The target is a MoaD/ThiS family protein from Nitrososphaerota.

Target sequence: MRSMHLSEGSDVKQKILVRILGPLKELSEVSALELETSGDESVLDALRKLPEKLRERILEADEVSPDILLLVDGVEVSCLGSPKKIPVREVKEISLVPVVHGG

Starting binder: QSVEKAFGKIIILFAEGSPGDIKEAVEIYKSVVEEDPESAAKKFKKHISSPKIRGYFEELMKEVKKAQ

A model of the two together, with the target as the first chain:
């Protein structure tokens, strides 16, 4: 009977910084927080870890709310692709920005 | 420096919204247009066509016009 190969260190944990901008800070009561991420989690998976009040404002049915702009390492996410397909292991910072509706 | 990162920083600065932040955002935009006008125009057109982003870039253009 052969032993299975043990894979240690392949599931690296890391932290990402979440910046919270504008009026959203009233919900979070902070301007930044850290999320612990692991493995092949996506940006969407990381956002699901936000505190409940903030998460409910940011996410609607597994998608970022239409009232929220998401930036990943300083780049607006539509330039990169879907949050559910962007791996967090390559991400240092996420910014949550309220959408400005025209007047 | 990439146009995408510059435009992202402009969005962040407008979201913070101080007069200094707005001035910095305008300077970044002018620098990007001067350094790579074709890429800047392409990305600007994409951003102004996006409902989520349009508001920030409409405000940016108002401020750029004031700085002329």
């Amino acid at each position: 009977m052969r032993s299975m190969h043990l894979s240690e260190g392949s599931d690296v944990k890391q932290k990402i910084l979440v910046r919270i901008l504008g009026p959203l800070k009233e919900l979070s009561e902070v301007s930044a927080l850290e999320l612990e991420t692991s493995g092949d989690e996506s940006v969407l998976d990381a956002l699901r870890k936000l505190p409940e009040k903030l998460r409910e404002r940011i996410l609607e049915a597994d998608e970022v709310s239409p009232d929220i702009l998401l930036l990943v390492d300083g780049v607006e996410v539509s330039c990169l692709g879907s949050p559910k397909k962007i791996p967090v292991r390559e991400v240092k910072e996420i910014s949550l920005v309220p959408v400005v509706h025209g007047g | 420096q990439s146009v995408e990162k510059a435009f992202g920083k402009i969005i962040i600065l407008f979201a913070e919204g101080s007069p200094g932040d707005i001035k910095e955002a305008v300077e970044i935009y002018k620098s990007v247009v001067e350094e790579d006008p074709e890429s800047a125009a392409k990305k600007f057109k994409k951003h102004i066509s996006s409902p989520k982003i349009r508001g920030y870039f409409e405000e940016l253009m108002k401020e750029v016009k004031k700085a002329q």

All structures and outcomes here are computed predictions, and real binding may differ.

## Step 1: K5R, I11P

In the binder's first helix, K5 rests against target V75, and I11 against target L69 and V97. Would K5R with I11P be a predicted setback?

Result: Yes, predicted binding worsens, so the starting design remains the parent, the best design so far. R5 only grazes target D73, and P11 keeps target L69 but loses V97. Proline may also distort the helix, though either mutation could be responsible.

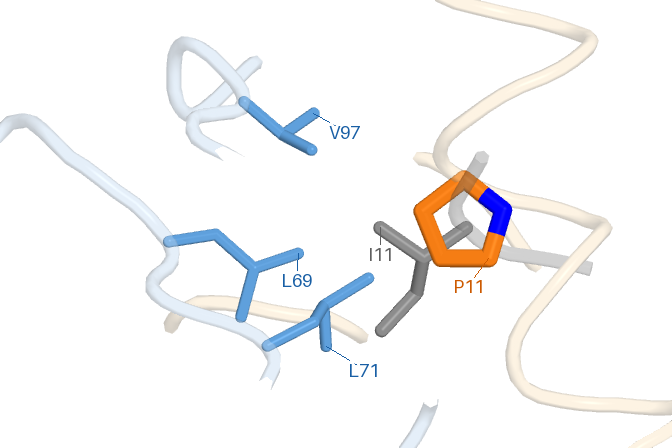
I11P near target L69, L71 and V97, with the old side chain gray, the new one orange and target residues blue. These views use one predicted model apiece and draw its polar contacts as dashes; only those that persist from model to model count as bonds in the text.

## Step 2: I12E, K62R

Binder I12, in helix 1, lies against target L71, while K62 in helix 4 has no lasting target contact. Does predicted binding rise after I12E and K62R?

Result: Yes, it rises, and both mutations enter the parent. E12 keeps target L71, adds L21, forms a salt bridge with R19 and hydrogen-bonds to S95. R62 stays clear of the target. The new polar contacts plausibly help, despite the like charge of target E93 nearby, but their effect is not isolated.

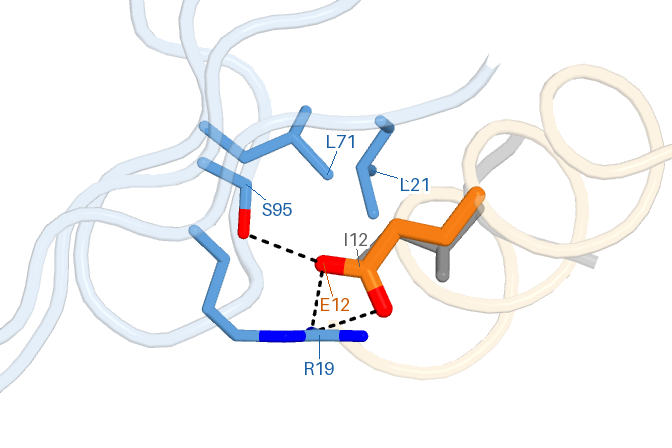
I12E among target R19, L21, L71 and S95.

## Step 3: K52I, Y56R

Binder loop residue K52 hydrogen-bonds to the backbone of target S65 and I68 and lies along P66, I68, L69 and V99. Y56, in helix 4, covers target V97, P98 and V100 and hydrogen-bonds to the P98 backbone. Does modelled binding survive K52I and Y56R intact?

Result: No, it weakens sharply in the model. I52 reaches only target V100, and R56 loses hold of the target. Isoleucine's side chain cannot donate hydrogen bonds, and arginine probably replaces an aromatic ring poorly on this nonpolar surface.

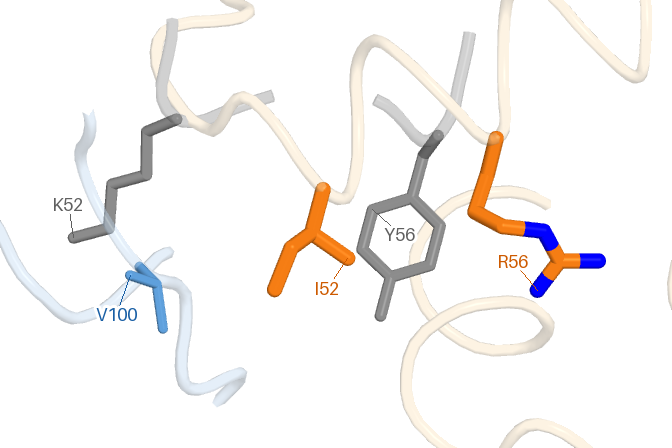
K52I and Y56R near target V100, with the old binder laid onto the new pose.

## Step 4: E12I, I48K

Binder E12 touches target R19, L21, L71 and S95, while I48 in helix 3 makes no stable contact. Is the E12I, I48K variant predicted to bind more poorly than the parent?

Result: No, it is about equivalent in the model, and the parent stays. I12 retains only target L71, and K48 finds no partner. Losing the salt bridge costs little here, which tempers the reading of step 2: glutamate appears useful at most, rather than essential.

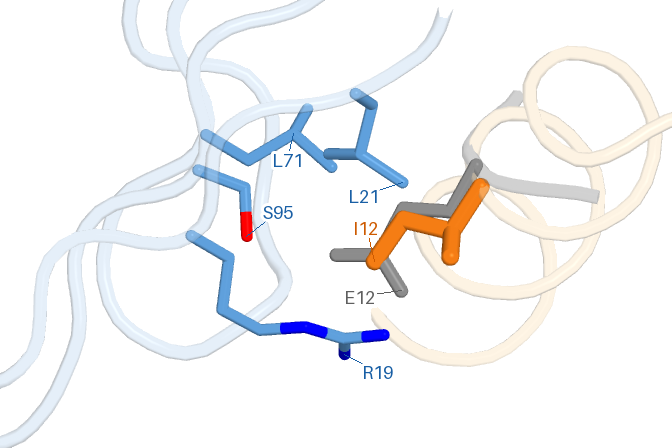
E12I beside target R19, L21, L71 and S95.

## Step 5: E12D, A15V, K52P

Binder E12 pairs with target R19, A15 in helix 1 touches target L21, and K52 bonds to the target backbone. Do the predictions support taking E12D, A15V and K52P into affinity maturation?

Result: No, together they seem to undermine binding severely, and the model cannot place the binder reliably. Proline lacks lysine's amine, aspartate shortens the reach, and valine adds bulk. Any of these could matter.

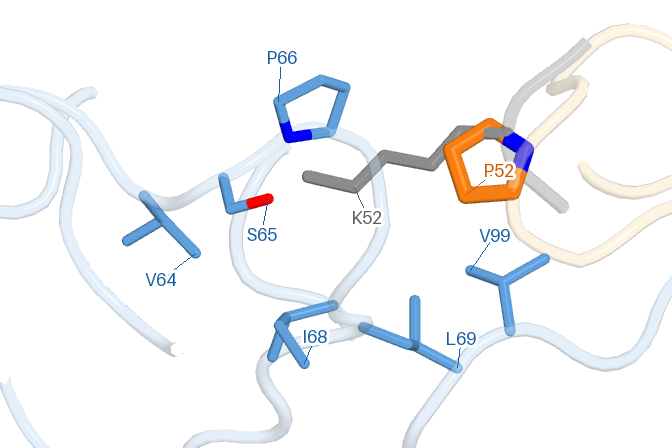
K52P with target V64, S65, P66, I68, L69 and V99.

## Step 6: G8P, E16G

In helix 1, binder G8 brushes target L71 and G74, while E16 leans on target L21 and forms a salt bridge with K25. Would you expect G8P and E16G to loosen the binder's hold?

Result: Yes, the predicted hold loosens greatly, leaving no trustworthy binding arrangement. Proline and glycine both tend to destabilize helices, and G16 has no charge to offer target K25, so folding and contacts may both suffer.

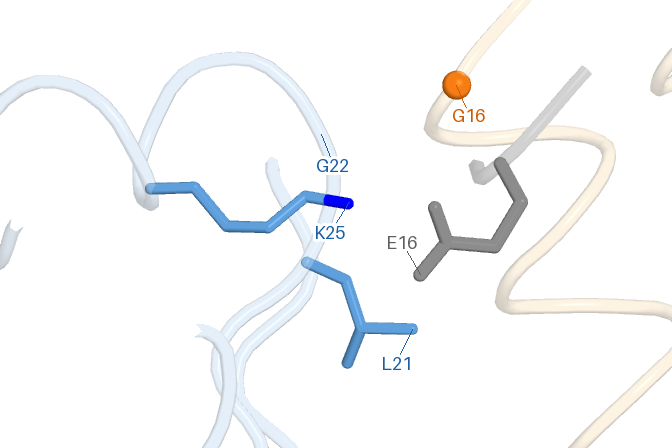
E16G near target L21, G22 and K25.

## Step 7: I48S, I53L

Binder I48 has no regular target partner, while I53 in helix 4 sits against target L69 and E76. Would I48S with I53L set predicted binding back?

Result: No, it is a predicted advance and becomes the parent. L53 touches the same target residues, S48 makes no lasting contact, and binder I11 shifts from target V97 to E76. Leucine may fit better or favor the helix, but the contacts do not explain the gain.

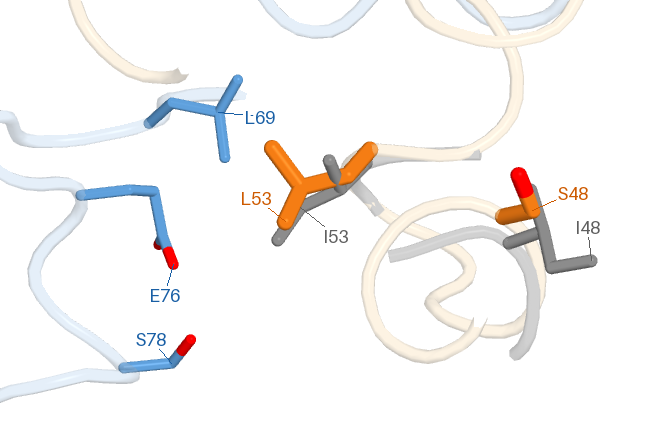
I53L and I48S with target L69, E76 and S78.

## Step 8: E16F, Y56E

Binder E16 meets target L21 and K25. Y56 lies over target L69, V97 and V100 and bonds to the P98 backbone. Does computed binding rise after E16F and Y56E?

Result: No, it falls steeply. F16 keeps target L21 but forfeits the salt bridge, and E56 disengages. The pair removes a charge where the target offers a partner and adds one facing a nonpolar patch, and both changes probably hurt.

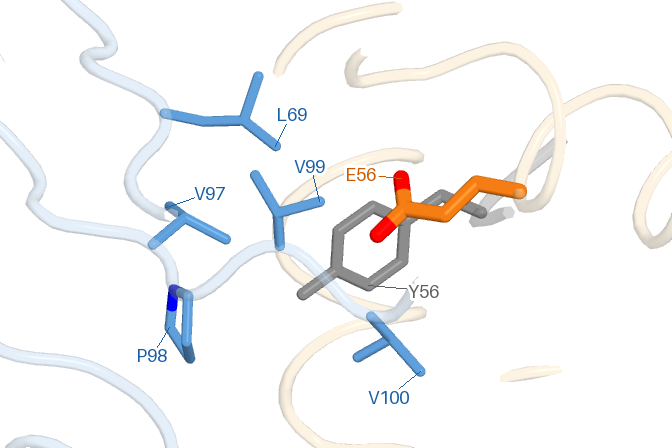
Y56E facing target L69, V97, P98, V99 and V100.

## Step 9: E4L, K46A, K66A

Binder E4, in helix 1, touches target V75 and C79. K46 in helix 3 skims target S78 and C79, and K66 in helix 4 is free of the target. Does predicted binding survive E4L, K46A and K66A?

Result: Yes, it is essentially unchanged, and the parent is kept. L4 meets the same target residues, and neither alanine engages. Leucine should suit these nonpolar neighbors, but no net benefit appears.

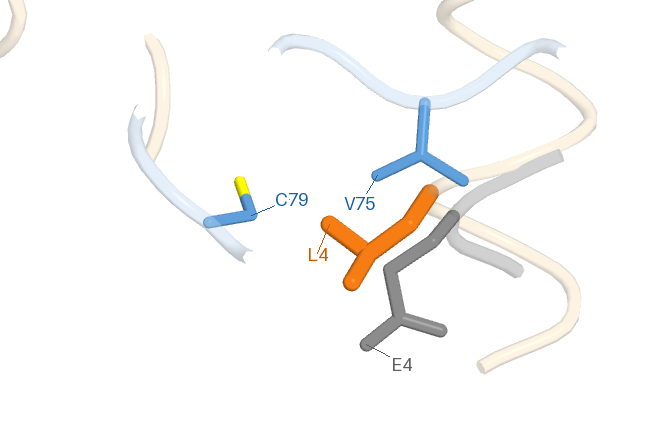
E4L against target V75 and C79.

## Step 10: Q1H, K9Q

Binder Q1, at the chain's start, has no stable contact, and K9 in helix 1 just reaches target G74. Is the Q1H, K9Q variant a poorer binder in the model?

Result: No, it is predicted to be equivalent, so the parent stands. H1 stays unengaged and Q9 still brushes target G74, suggesting that both positions are peripheral.

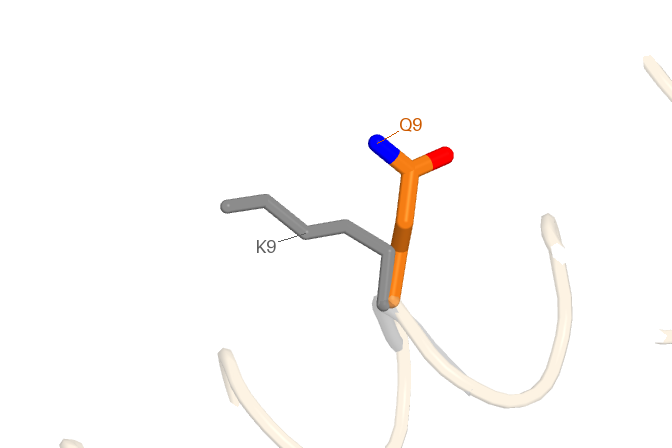
K9Q, with no target residue close enough to draw.

## Step 11: E4L, S50H, E59L

Binder E4 contacts target V75 and C79, while loop residue S50 and E59 in helix 4 lack lasting contacts. Should E4L, S50H and E59L go into affinity maturation?

Result: Yes, they seem to boost predicted binding, and all enter the parent. L4 keeps target V75 and C79, H50 grazes target S78, and L59 grazes target V100. Since E4L brought no gain in step 9's combination, these light contacts at the rim may contribute, though no mutation is isolated.

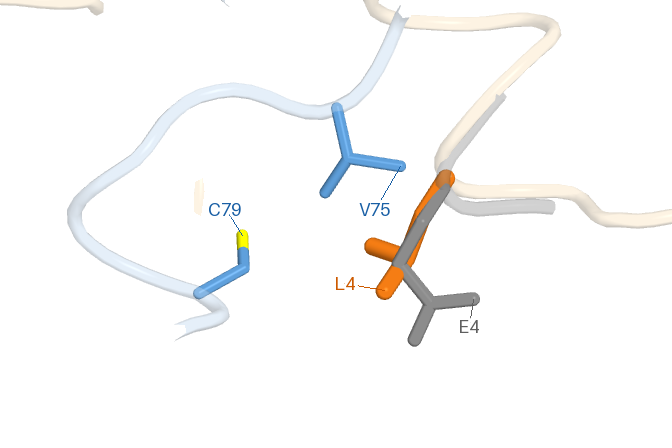
E4L beside target V75 and C79.

## Step 12: S31Q, K66A

Neither binder S31 in helix 2 nor K66 in helix 4 holds onto the target. Would you expect S31Q and K66A to loosen the binder's grip?

Result: No, the predicted grip is about the same, and the parent is retained. Both new side chains remain outside the interface, which probably explains the tolerance.

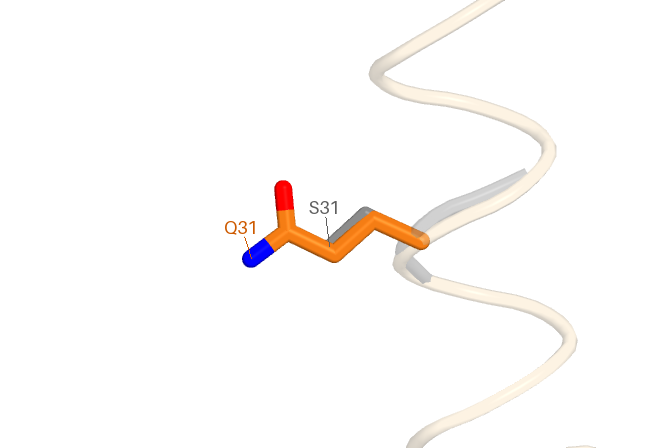
S31Q, too far from the target for any of its residues to be drawn.

## Step 13: A15D, H50N

Binder A15 lightly touches target L21, G22, P23, V97 and P98, and H50 skims target S78. Would A15D with H50N be a predicted setback?

Result: Yes, modelled binding worsens greatly. D15 presses against target L21 and V97 and hydrogen-bonds to the G22 backbone, while N50 bonds to target S78. However, binder E16 loses target L21 and K25. Crowding a charge into this nonpolar spot probably costs more than the new bonds return.

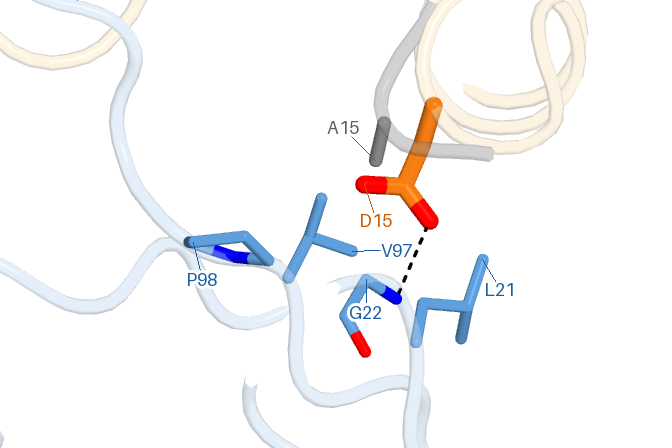
A15D among target L21, G22, V97 and P98.

## Step 14: K23R, V32A, K42R

Binder K23 and V32 in helix 2, and K42 in helix 3, have no persistent target contacts. Does predicted binding rise after K23R, V32A and K42R?

Result: No, it stays flat, and the parent is unchanged. None of the replacements engages the target, and the arginines preserve the original charges.

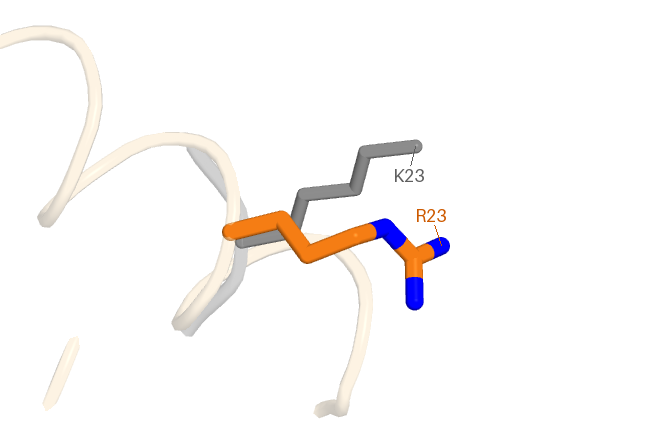
K23R, with no target residue within drawing range.

## Step 15: A15F, E16F

Binder A15 sits lightly against target L21, G22, P23, V97 and P98, and E16 touches target L21 and pairs with K25. Does modelled binding survive A15F and E16F intact?

Result: No, it weakens drastically in the model. F15 contacts those same neighbors more fully, but F16 keeps only target L21, and binder Y56 loses target V97. The added bulk may wedge the interface apart, or the missing salt bridge may dominate.

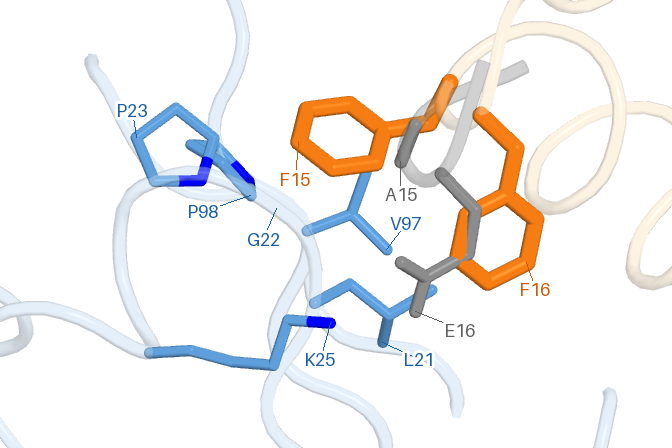
A15F and E16F with target L21, G22, P23, K25, V97 and P98.

## Step 16: K23R, V32A, K65A

Binder K23, V32 and, in helix 4, K65 all lack stable target contacts. Is the K23R, V32A, K65A variant predicted to bind more poorly than the parent?

Result: Yes, it is a poorer binder in the model. The new residues remain unengaged, and binder K5 and I11 even gain contacts, so the interface does not explain the decline. Step 14 tolerated K23R and V32A alongside K42R, which casts suspicion on K65A without proving it responsible.

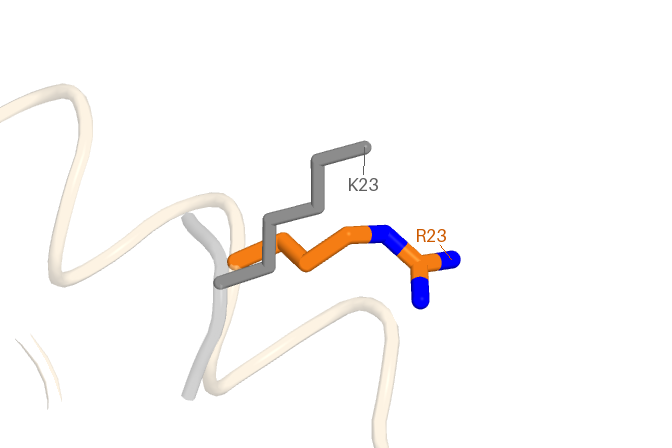
K23R, with no target residue near enough to show.

## Step 17: S2M, A40T, K46A

Binder S2 in the opening loop, and A40 and K46 in helix 3, have no firm target contact in this parent. Should S2M, A40T and K46A go into affinity maturation?

Result: They are optional, since predicted binding seems unaffected, and they are not carried forward. None of the new side chains engages the target, probably leaving little to gain or lose.

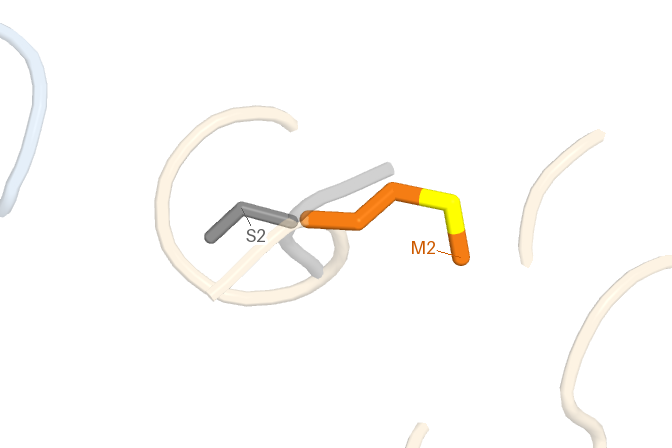
S2M, with no target residue close enough to appear.

## Step 18: L53V, Y56R

Binder L53 touches target L69 and E76. Y56 spans target L69 and V97 through V100 and bonds to the P98 backbone. Would you expect L53V and Y56R to loosen the hold?

Result: Yes, the predicted hold loosens greatly. V53 keeps its partners. R56 preserves the hydrogen bond but otherwise lies only against target V100, suggesting that the ring's broad coverage matters, although the shorter valine may share the blame.

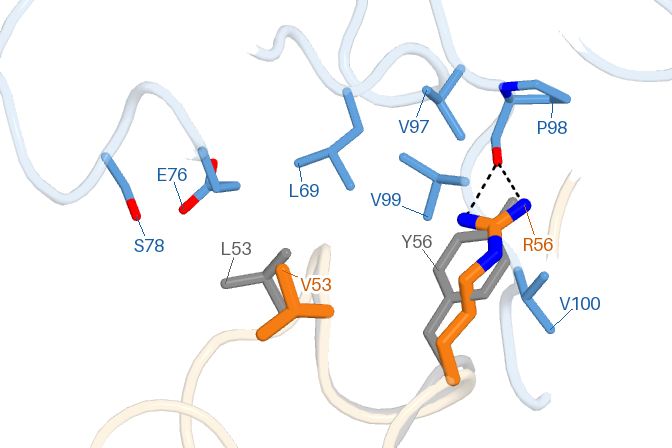
Y56R and L53V with target L69, E76, S78, V97, P98, V99 and V100.

## What the target wants

The best design comes from step 11 and carries E4L, I12E, I48S, S50H, I53L, E59L and K62R. It is predicted to bind far better than the start, with a confidently modelled interface.

Final binder: QSVLKAFGKIIELFAEGSPGDIKEAVEIYKSVVEEDPESAAKKFKKHSSHPKLRGYFELLMREVKKAQ

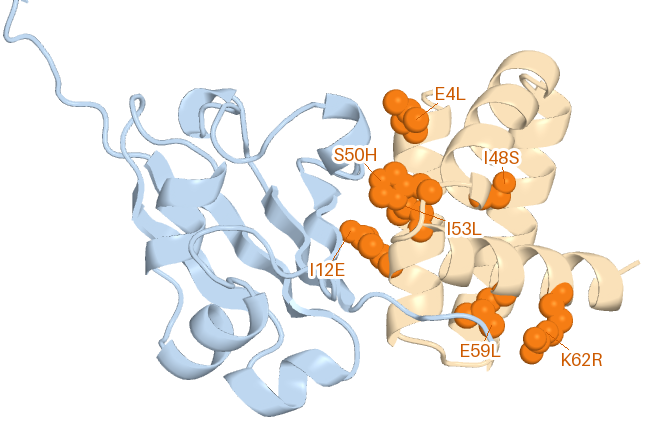
The final complex, with the target pale blue, the binder pale orange and changed side chains as orange spheres.

The predictions favor binder Y56 covering target L69 and V97 through V100, K52 donating hydrogen bonds to the backbone of target S65 and I68, and leucine at 53 against target L69 and E76. Along helix 1, they favor a small residue at 15 and E16 paired with target K25. Binder E12 complements target R19 and S95, though isoleucine is tolerated there. At target V75 and C79, binder position 4 accepts leucine or glutamate.

The predictions disfavor proline in helix 1, bulk or charge at 15, charge at 56, and losing K52 or E16. These preferences are inferred from combined mutations, and they suggest that preserving well-matched contacts matters more than adding new ones.